User: The target is L-fucose mutarotase from Jannaschia, possibly just one domain of it. Where does this 65-residue minibinder sit on it?

Target sequence: MLIGLHPALNADVLHALRAMGHGDTLVLVDTNFPADSTGRRTTYGRSLSMENVDTRDAMDAILSLFPLDSFTDDFAATMAVVGDAATVPQVHLDAKAALEAVGETRRVPAVERFAFYKLSKAAYVIIQTGERRPYGNVMLRKGIVGPDGRAG

Starting binder: GASVAAIRAELIRILRQRGATTWFDRQLLESLENATEEELEEDERIMARWDAYYEEAEGKSSSSQ

Backbone model:
């Protein structure tokens, strides 16, 4: 454990977050997502785990040090409810609340499941949380850190 | 449902017609266009298993009848 880091940020997750470049995506996924098979296709080459936290806690941990992309408005997405894209499950509201807690208010669209799955395979890394609710799947795109050490 | 090949073709058609104007759209189109036959076969297996899970979770009495 290190001083000053959220306790859910394990060594593998920290390695991945630091290694990601501007525009790379990470995908947080729930316990039922096909994380192992999709993770083998990502740039990182395997899925990582944050199994002791739910979606909200994982988001809080990552957003404590992860800059969000500001080059386009589509910096994040959730996975739409299968057969009912208008439904917003509580887990999506939890993810939105985590973003709002760091001052991020831009729209987070829900993406159809097959499209979300294909985007997940093209991501830098997939991180599986301990989230047991369905639809606990959120992708985030990395931004930049300016010379002052702040998100640009 | 629809096969992965059919879903892929329809998504490519929509993205080309509408234009891939967002970063996610461009990433998705590239992924779909560059998929190998082996990747599409893997996608079919994964999606079929995942579809069965959602059909059971969301309303298995209607989907299993």
């Amino acid at each position: 454990m290190l001083i000053g880091l959220h306790p859910a940020l394990n060594a593998d997750v920290l390695h991945a977050l630091r290694a990601m470049g501007h525009g790379d995506t990470l995908v947080l996924v729930d316990t039922n997502f096909p994380a192992d098979s999709t993770g083998r296709r990502t740039t990182y080459g395997r899925s990582l785990s944050m199994e002791n936290v739910d979606t909200r806690d994982a988001m809080d941990a990552i957003l404590s040090l992860f800059p969000l992309d500001s080059f386009t408005d589509d910096f994040a997405a959730t996975m739409a409810v299968v057969g009912d894209a208008a439904t917003v499950p509580q887990v999506h509201l939890d993810a939105k609340a985590a973003l709002e807690a760091v001052g991020e208010t831009r729209r987070v669209p829900a993406v159809e499941r097959f499209a979300f799955y294909k985007l997940s395979k093209a991501a830098y890394v997939i991180i599986q949380t301990g989230e047991r609710r369905p639809y606990g799947n959120v992708m985030l795109r990395k931004g930049i850190v300016g010379p002052d050490g702040r998100a640009g | 449902g629809a096969s992965v090949a059919a879903i892929r073709a329809e998504l490519i058609r929509i993205l080309r017609q509408r234009g891939a104007t967002t970063w996610f759209d461009r990433q998705l189109l590239e992924s779909l266009e560059n998929a190998t036959e082996e990747e599409l076969e893997e996608d079919e297996r994964i999606m079929a298993r995942w579809d069965a899970y959602y059909e059971e979770a969301e309303g298995k009495s209607s989907s299993s009848q």

Model: It lies along the target helix running through Arg113, Phe114, Tyr117, Lys118 and Lys121, reaching toward Asp74 on one side and Pro34 and Tyr135 on the other. All structures and binding outcomes here come from computation, not experiment. Edits are always in the binder, and each variant is made from the running best and compared with it.

User: Take L28P, E42S, D43L and Y54L. What do the original residues touch?

Model: On the target, Leu28 contacts Ala115 and Leu119, while Tyr54 contacts Met79, Val82, Arg113 and Tyr135. Glu42 forms salt bridges with Arg41 and Lys121, and Asp43 with Lys118 and Lys121, besides hydrogen bonding to Tyr117. Predicted binding is far weaker, with no reliable placement. Losing both acids and putting proline in helix 2 are plausible causes.

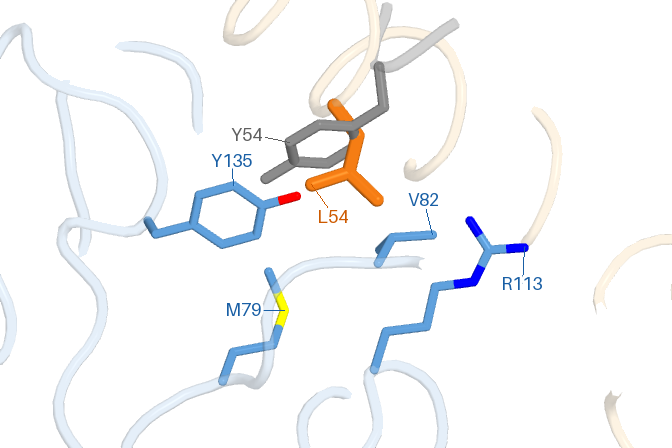
Y54L with target Met79, Val82, Arg113 and Tyr135, showing the old side chain gray, the new orange and the target blue. These views use one predicted model apiece and draw its polar contacts as dashes; a bond that most other predictions lack is treated as absent in the text.

User: What about V4I, I7T and L32T?

Model: Val4 and Ile7 in helix 1 rest on target Phe114, and Leu32 in helix 2 against Lys118. The edits are expected to hurt badly, leaving the binding mode uncertain. Threonine may cover the nonpolar stem of Lys118 less well than leucine.

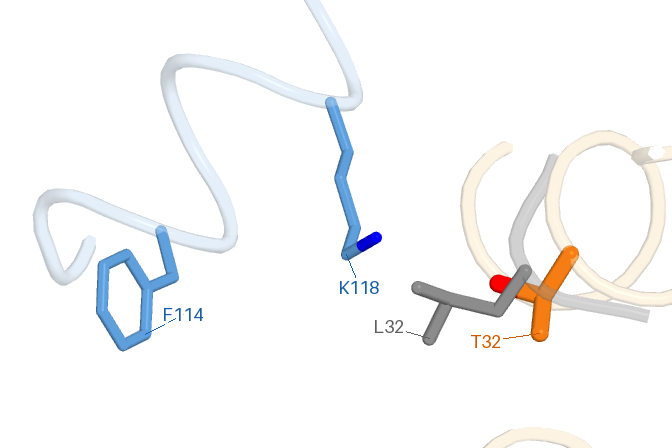
L32T with target Phe114 and Lys118.

User: And I7M, R8V, D43S and Y53N?

Model: Ile7 contacts target Phe114, which Arg8 only grazes. Asp43 holds Tyr117 and both lysines, and Tyr53 hydrogen bonds to Asn32. This variant greatly underperforms in silico and has no trustworthy pose. Serine cannot form salt bridges, which may contribute.

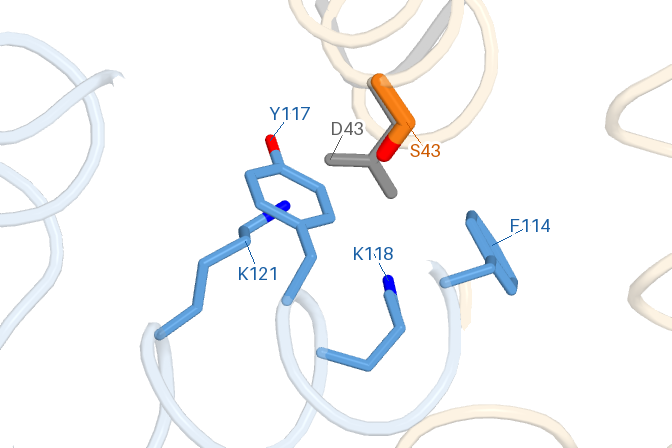
D43S with target Tyr117, Lys118 and Lys121.

User: How do W23D, F24K and E58M fare?

Model: Trp23 and Phe24 make backbone hydrogen bonds to target Asp74. Their rings lie on Arg141 and on Ala76, Leu119 and Met139, respectively, while Glu58 hydrogen bonds to Tyr135. Predicted binding is sharply reduced, and no dependable complex emerges. Burying lysine in that greasy patch is probably costly.

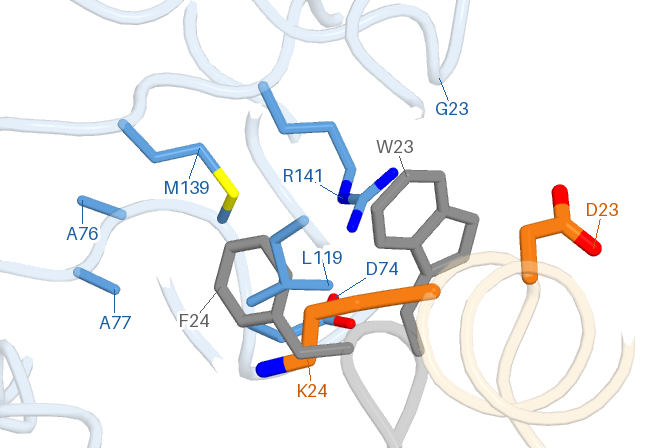
F24K and W23D with target Asp74, Leu119, Met139 and Arg141.

User: Consider R8D, S31D and D43V.

Model: Arg8 and Ser31 just brush target Phe114 and Lys118, respectively, whereas Asp43 pairs with both lysines. The set is expected to reduce affinity severely, with no clear docking. The added acids apparently cannot stand in for Asp43.

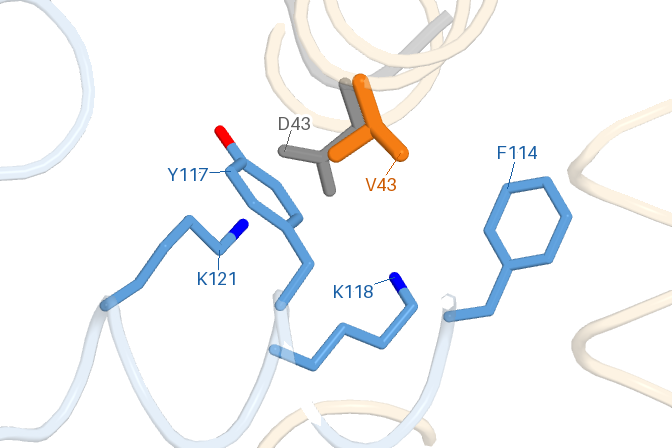
D43V with target Tyr117, Lys118 and Lys121.

User: What happens with L32R, D43F and Y54H?

Model: Leu32 and Asp43 both meet target Lys118, and Tyr54 reaches Met79 and Tyr135. Predicted binding is much weaker, and the placement is unresolved. Adding a positive charge near Lys118 while removing a negative one would plausibly cause repulsion.

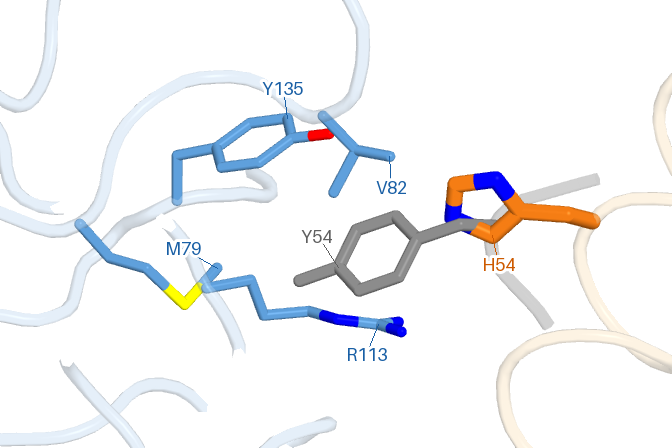
Y54H, overlaid on the earlier design's pose, with target Met79, Arg113 and Tyr135.

User: And E10R with A35T?

Model: Glu10 has no lasting target contact, and Ala35, in a loop, skims Lys118. The pair is expected to help and becomes the running best. Thr35 hydrogen bonds to Lys118 while Arg10 makes no stable contact, so the hydroxyl is the likelier cause, though neither edit is tested alone.

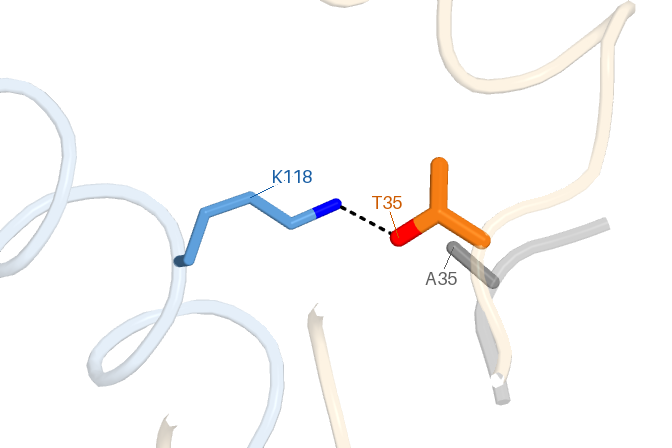
A35T with target Lys118.

User: What about V4A, F24W and I46V?

Model: Val4 touches target Phe114, Phe24 occupies the patch around Leu119 and Met139, and Ile46 contacts Pro34, Ser37 and Tyr117. This variant outperforms in silico, and all three edits carry forward. Ala4 keeps Phe114, and Val46 gives up Ser37. Trp24 loses Phe75 and the backbone hydrogen bond but adds Ala77 and Arg141, so its broader ring may fill the patch better.

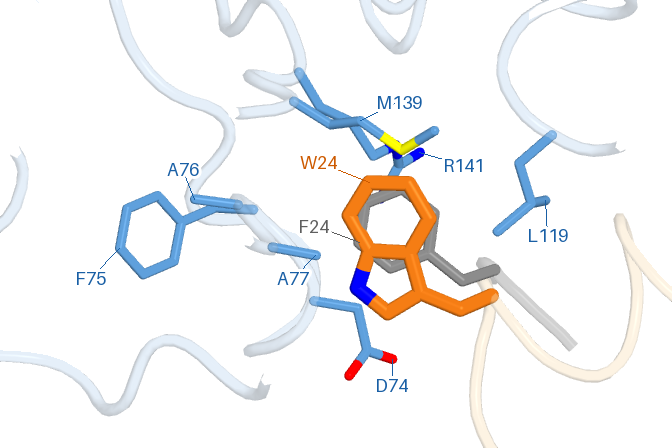
F24W with target Ala76, Ala77, Leu119, Met139 and Arg141.

User: Take L11M, T35V, E42M and M47Y.

Model: Leu11 rests on target Phe114, and Met47 on Arg113, Phe114 and Tyr117. Thr35 bonds to Lys118, and Glu42 to Arg41 and Lys121. Predicted binding is greatly reduced, without a credible pose. Valine and methionine cannot make those polar links, and tyrosine may crowd position 47.

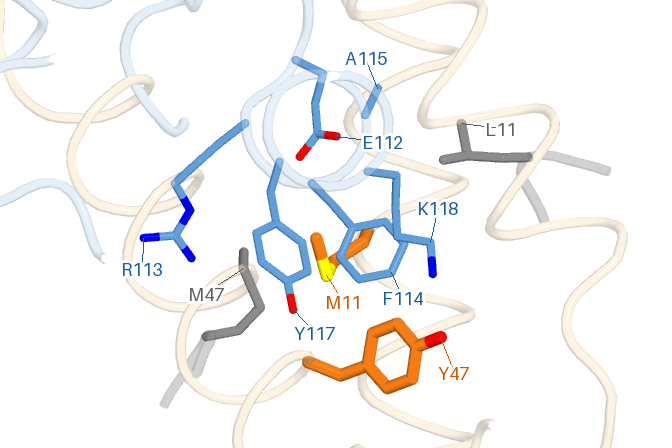
M47Y and L11M, overlaid on the earlier design's pose, with target Arg113, Phe114 and Tyr117.

User: How about T22K and Y54I?

Model: Thr22 lies against target Asp74, and Tyr54 now against Pro134 and Tyr135. The pair is expected to hurt. Lys22 touches Asp74 without forming a salt bridge, and binder Glu42 loses Lys121. Ile54 hardly reaches Val82, Arg113 or Tyr135, suggesting that its shape fits poorly.

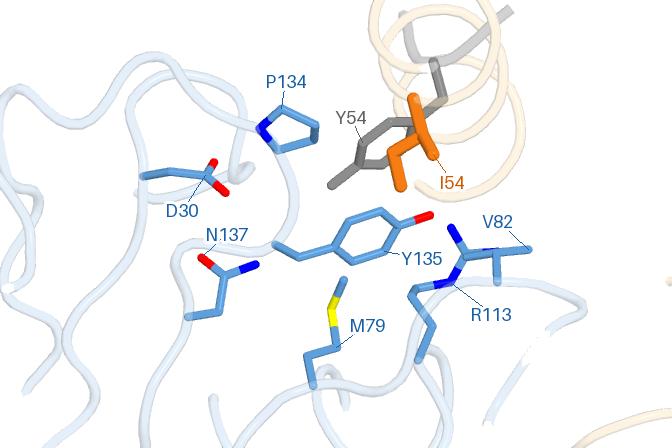
Y54I with target Val82, Arg113, Pro134 and Tyr135.

User: And T35E with E42Q?

Model: Thr35 hydrogen bonds to target Lys118, and Glu42 bridges Arg41 and Lys121. Predicted binding is far weaker. Glu35 gains a salt bridge to Lys118, and binder Asp43 one to Arg41, but neutral Gln42 loses both of its own. Where the charge sits seems to matter.

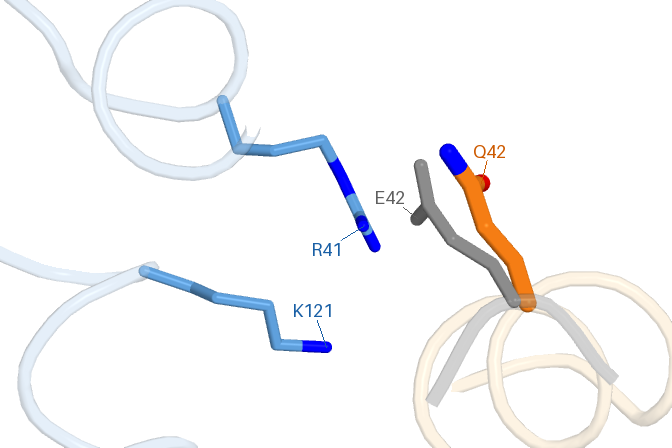
E42Q with target Arg41 and Lys121.

User: What do I14E, W23P, S31L and E55D do?

Model: Ile14 and Glu55 make no regular target contact, Trp23 engages Asp74 and Arg141, and Ser31 grazes Lys118. Predicted binding is essentially unchanged, so the running best stays. Pro23 touches Thr72 and Asp74 without the backbone hydrogen bond, and binder Glu42 loses Lys121. Leu31 gains Leu119 and Ala122, so gains and losses may cancel.

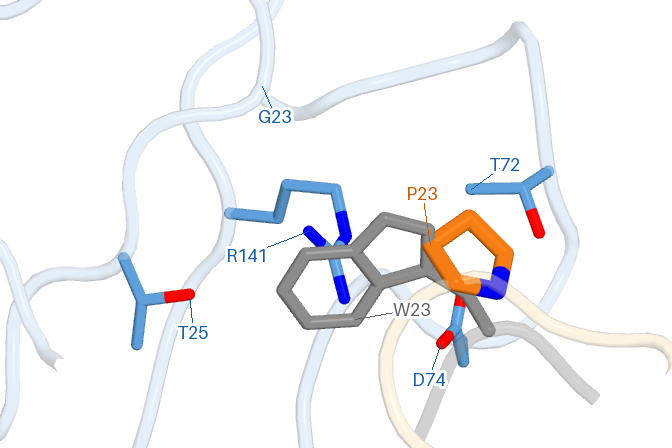
W23P with target Thr72, Asp74 and Arg141.

User: Consider L32I, E42Q, Y53F and Y54H.

Model: Leu32 contacts target Lys118, Glu42 pairs with Arg41 and Lys121, Tyr53 bonds to Asn32, and Tyr54 meets Pro134 and Tyr135. The variant underperforms heavily in silico, with no settled pose. Though modest-looking, the edits remove a charge and a bonding hydroxyl, and either could matter.

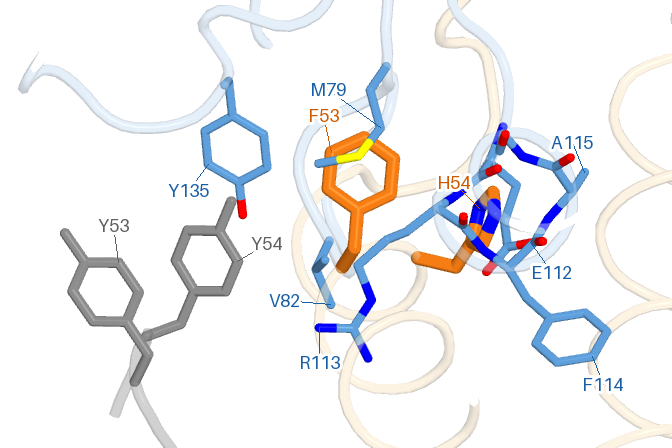
Y54H and Y53F, overlaid on the earlier design's pose, with target Met79, Arg113 and Tyr135.

User: What about L11M and D43K?

Model: Leu11 sits on target Phe114, and Asp43 links Tyr117, Lys118 and Lys121. These are expected to reduce affinity drastically, and the binder cannot be placed with confidence. Lysine facing two lysines probably repels them, although Met11 may share the blame.

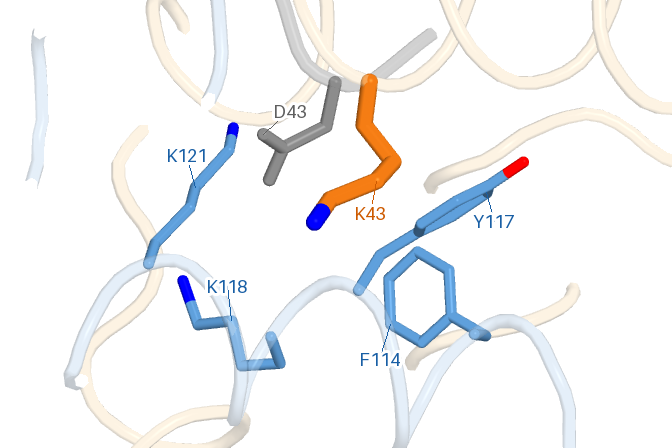
D43K with target Tyr117, Lys118 and Lys121.

User: And I7S, W50L, Y54L and K60R?

Model: Ile7 touches target Phe114, and Trp50 spans Phe33, Pro34, Met79, Arg113 and Tyr117. Tyr54 meets Pro134 and Tyr135, while Lys60 has no persistent partner.

Predicted binding is improved, making this the running best. Ser7 keeps Phe114, Leu50 keeps Phe33 and Pro34, Leu54 contacts Met79 and Tyr135, and Arg60 remains free. Binder Arg49 gains a hydrogen bond to Ser37, Leu11 adds Ala115, and Trp24 adds Thr25. Smaller side chains may let helix 3 settle better, which suggests that the earlier Y54L variant suffers from its other edits.

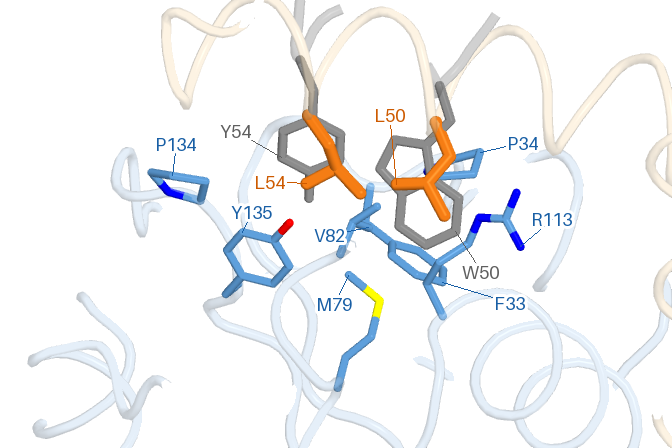
W50L and Y54L with target Phe33, Pro34, Met79 and Tyr135.

User: How do L11I, L32G, Y53S and E58S fare?

Model: Leu11 contacts target Phe114 and Ala115, Leu32 contacts Lys118, and Tyr53 engages Asn32 and Pro134. Glu58 now lacks a stable partner. Predicted binding is much weaker. Ile11 keeps its contacts and Ser58 has none, but Gly32 loses Lys118 and Ser53 scarcely reaches Asn32. Those two losses are the likelier causes.

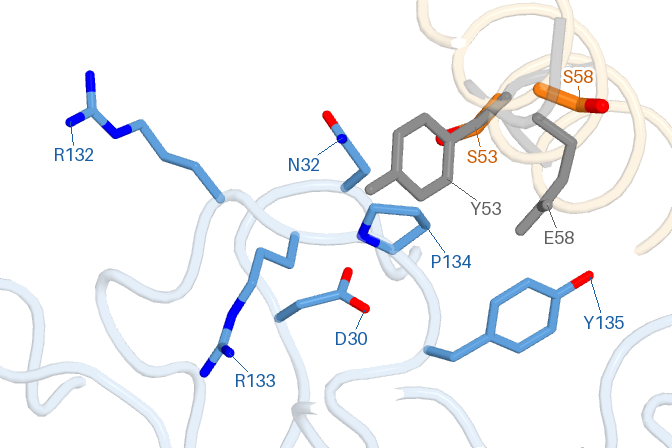
Y53S and E58S with target Asn32, Pro134 and Tyr135.

User: Take A2N, A4V, R10D and V46I.

Model: Ala2 has no regular target contact, Ala4 touches Phe114, Arg10 brushes Glu112, and Val46 meets Pro34 and Tyr117. The variant performs about equally in silico and is not adopted. Val4 keeps Phe114, Ile46 regains Ser37, and Asn2 and Asp10 stay clear. Undoing V4A and I46V without penalty hints that Trp24 drives their shared gain.

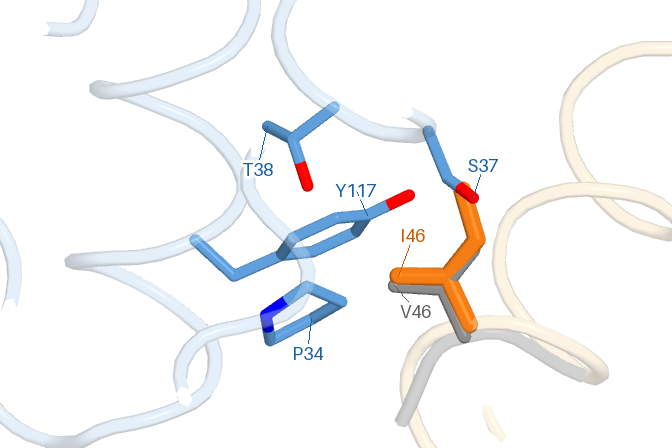
V46I with target Pro34, Ser37 and Tyr117.

User: And W23H, E42P, D43L and V46I?

Model: Trp23 contacts target Asp74 and Arg141, Glu42 and Asp43 pair with Arg41, Lys118 and Lys121, and Val46 meets Pro34 and Tyr117. The set is expected to hurt severely, yielding no convincing pose. Ile46 is tolerated elsewhere, so the lost acids and a proline in helix 3 are stronger suspects.

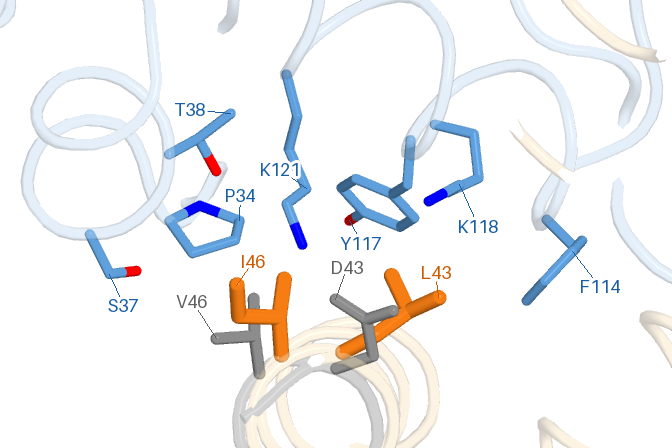
D43L and V46I with target Pro34, Tyr117, Lys118 and Lys121.

User: Which design is best overall?

Model: The one carrying V4A, I7S, E10R, F24W, A35T, I46V, W50L, Y54L and K60R. Its interface is confidently modelled, and its predicted binding is far stronger than the starting binder's.

Final binder: GASAAASRARLIRILRQRGATTWWDRQLLESLENTTEEELEEDERVMARLDAYLEEAEGRSSSSQ

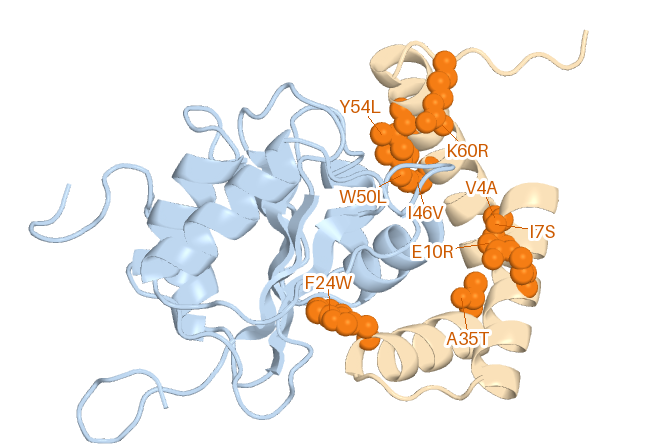
The final complex, with the target pale blue, the binder pale orange and side chains differing from the start as orange spheres.

User: So what does this target want from a binder?

Model: The predictions favor acids at binder positions 42 and 43, facing target Arg41, Lys118 and Lys121. Every variant replacing either fares far worse, though always alongside other edits. Leu32 and the hydroxyl of Thr35 also appear to suit Lys118.

They favor a large aromatic at binder position 24 for the Leu119 and Met139 patch, and nonpolar side chains at 11, 28 and 47 along the target helix around Phe114. On helix 3, they favor valine or isoleucine at 46, leucines at 50 and 54, and Tyr53 bonded to target Asn32. Binder positions 4, 10 and 23 seem more forgiving.

The things to avoid appear to be positive charge facing the target's lysines, charge at position 24, proline within the contacting helices, and stripping away the side chains at 32 and 53.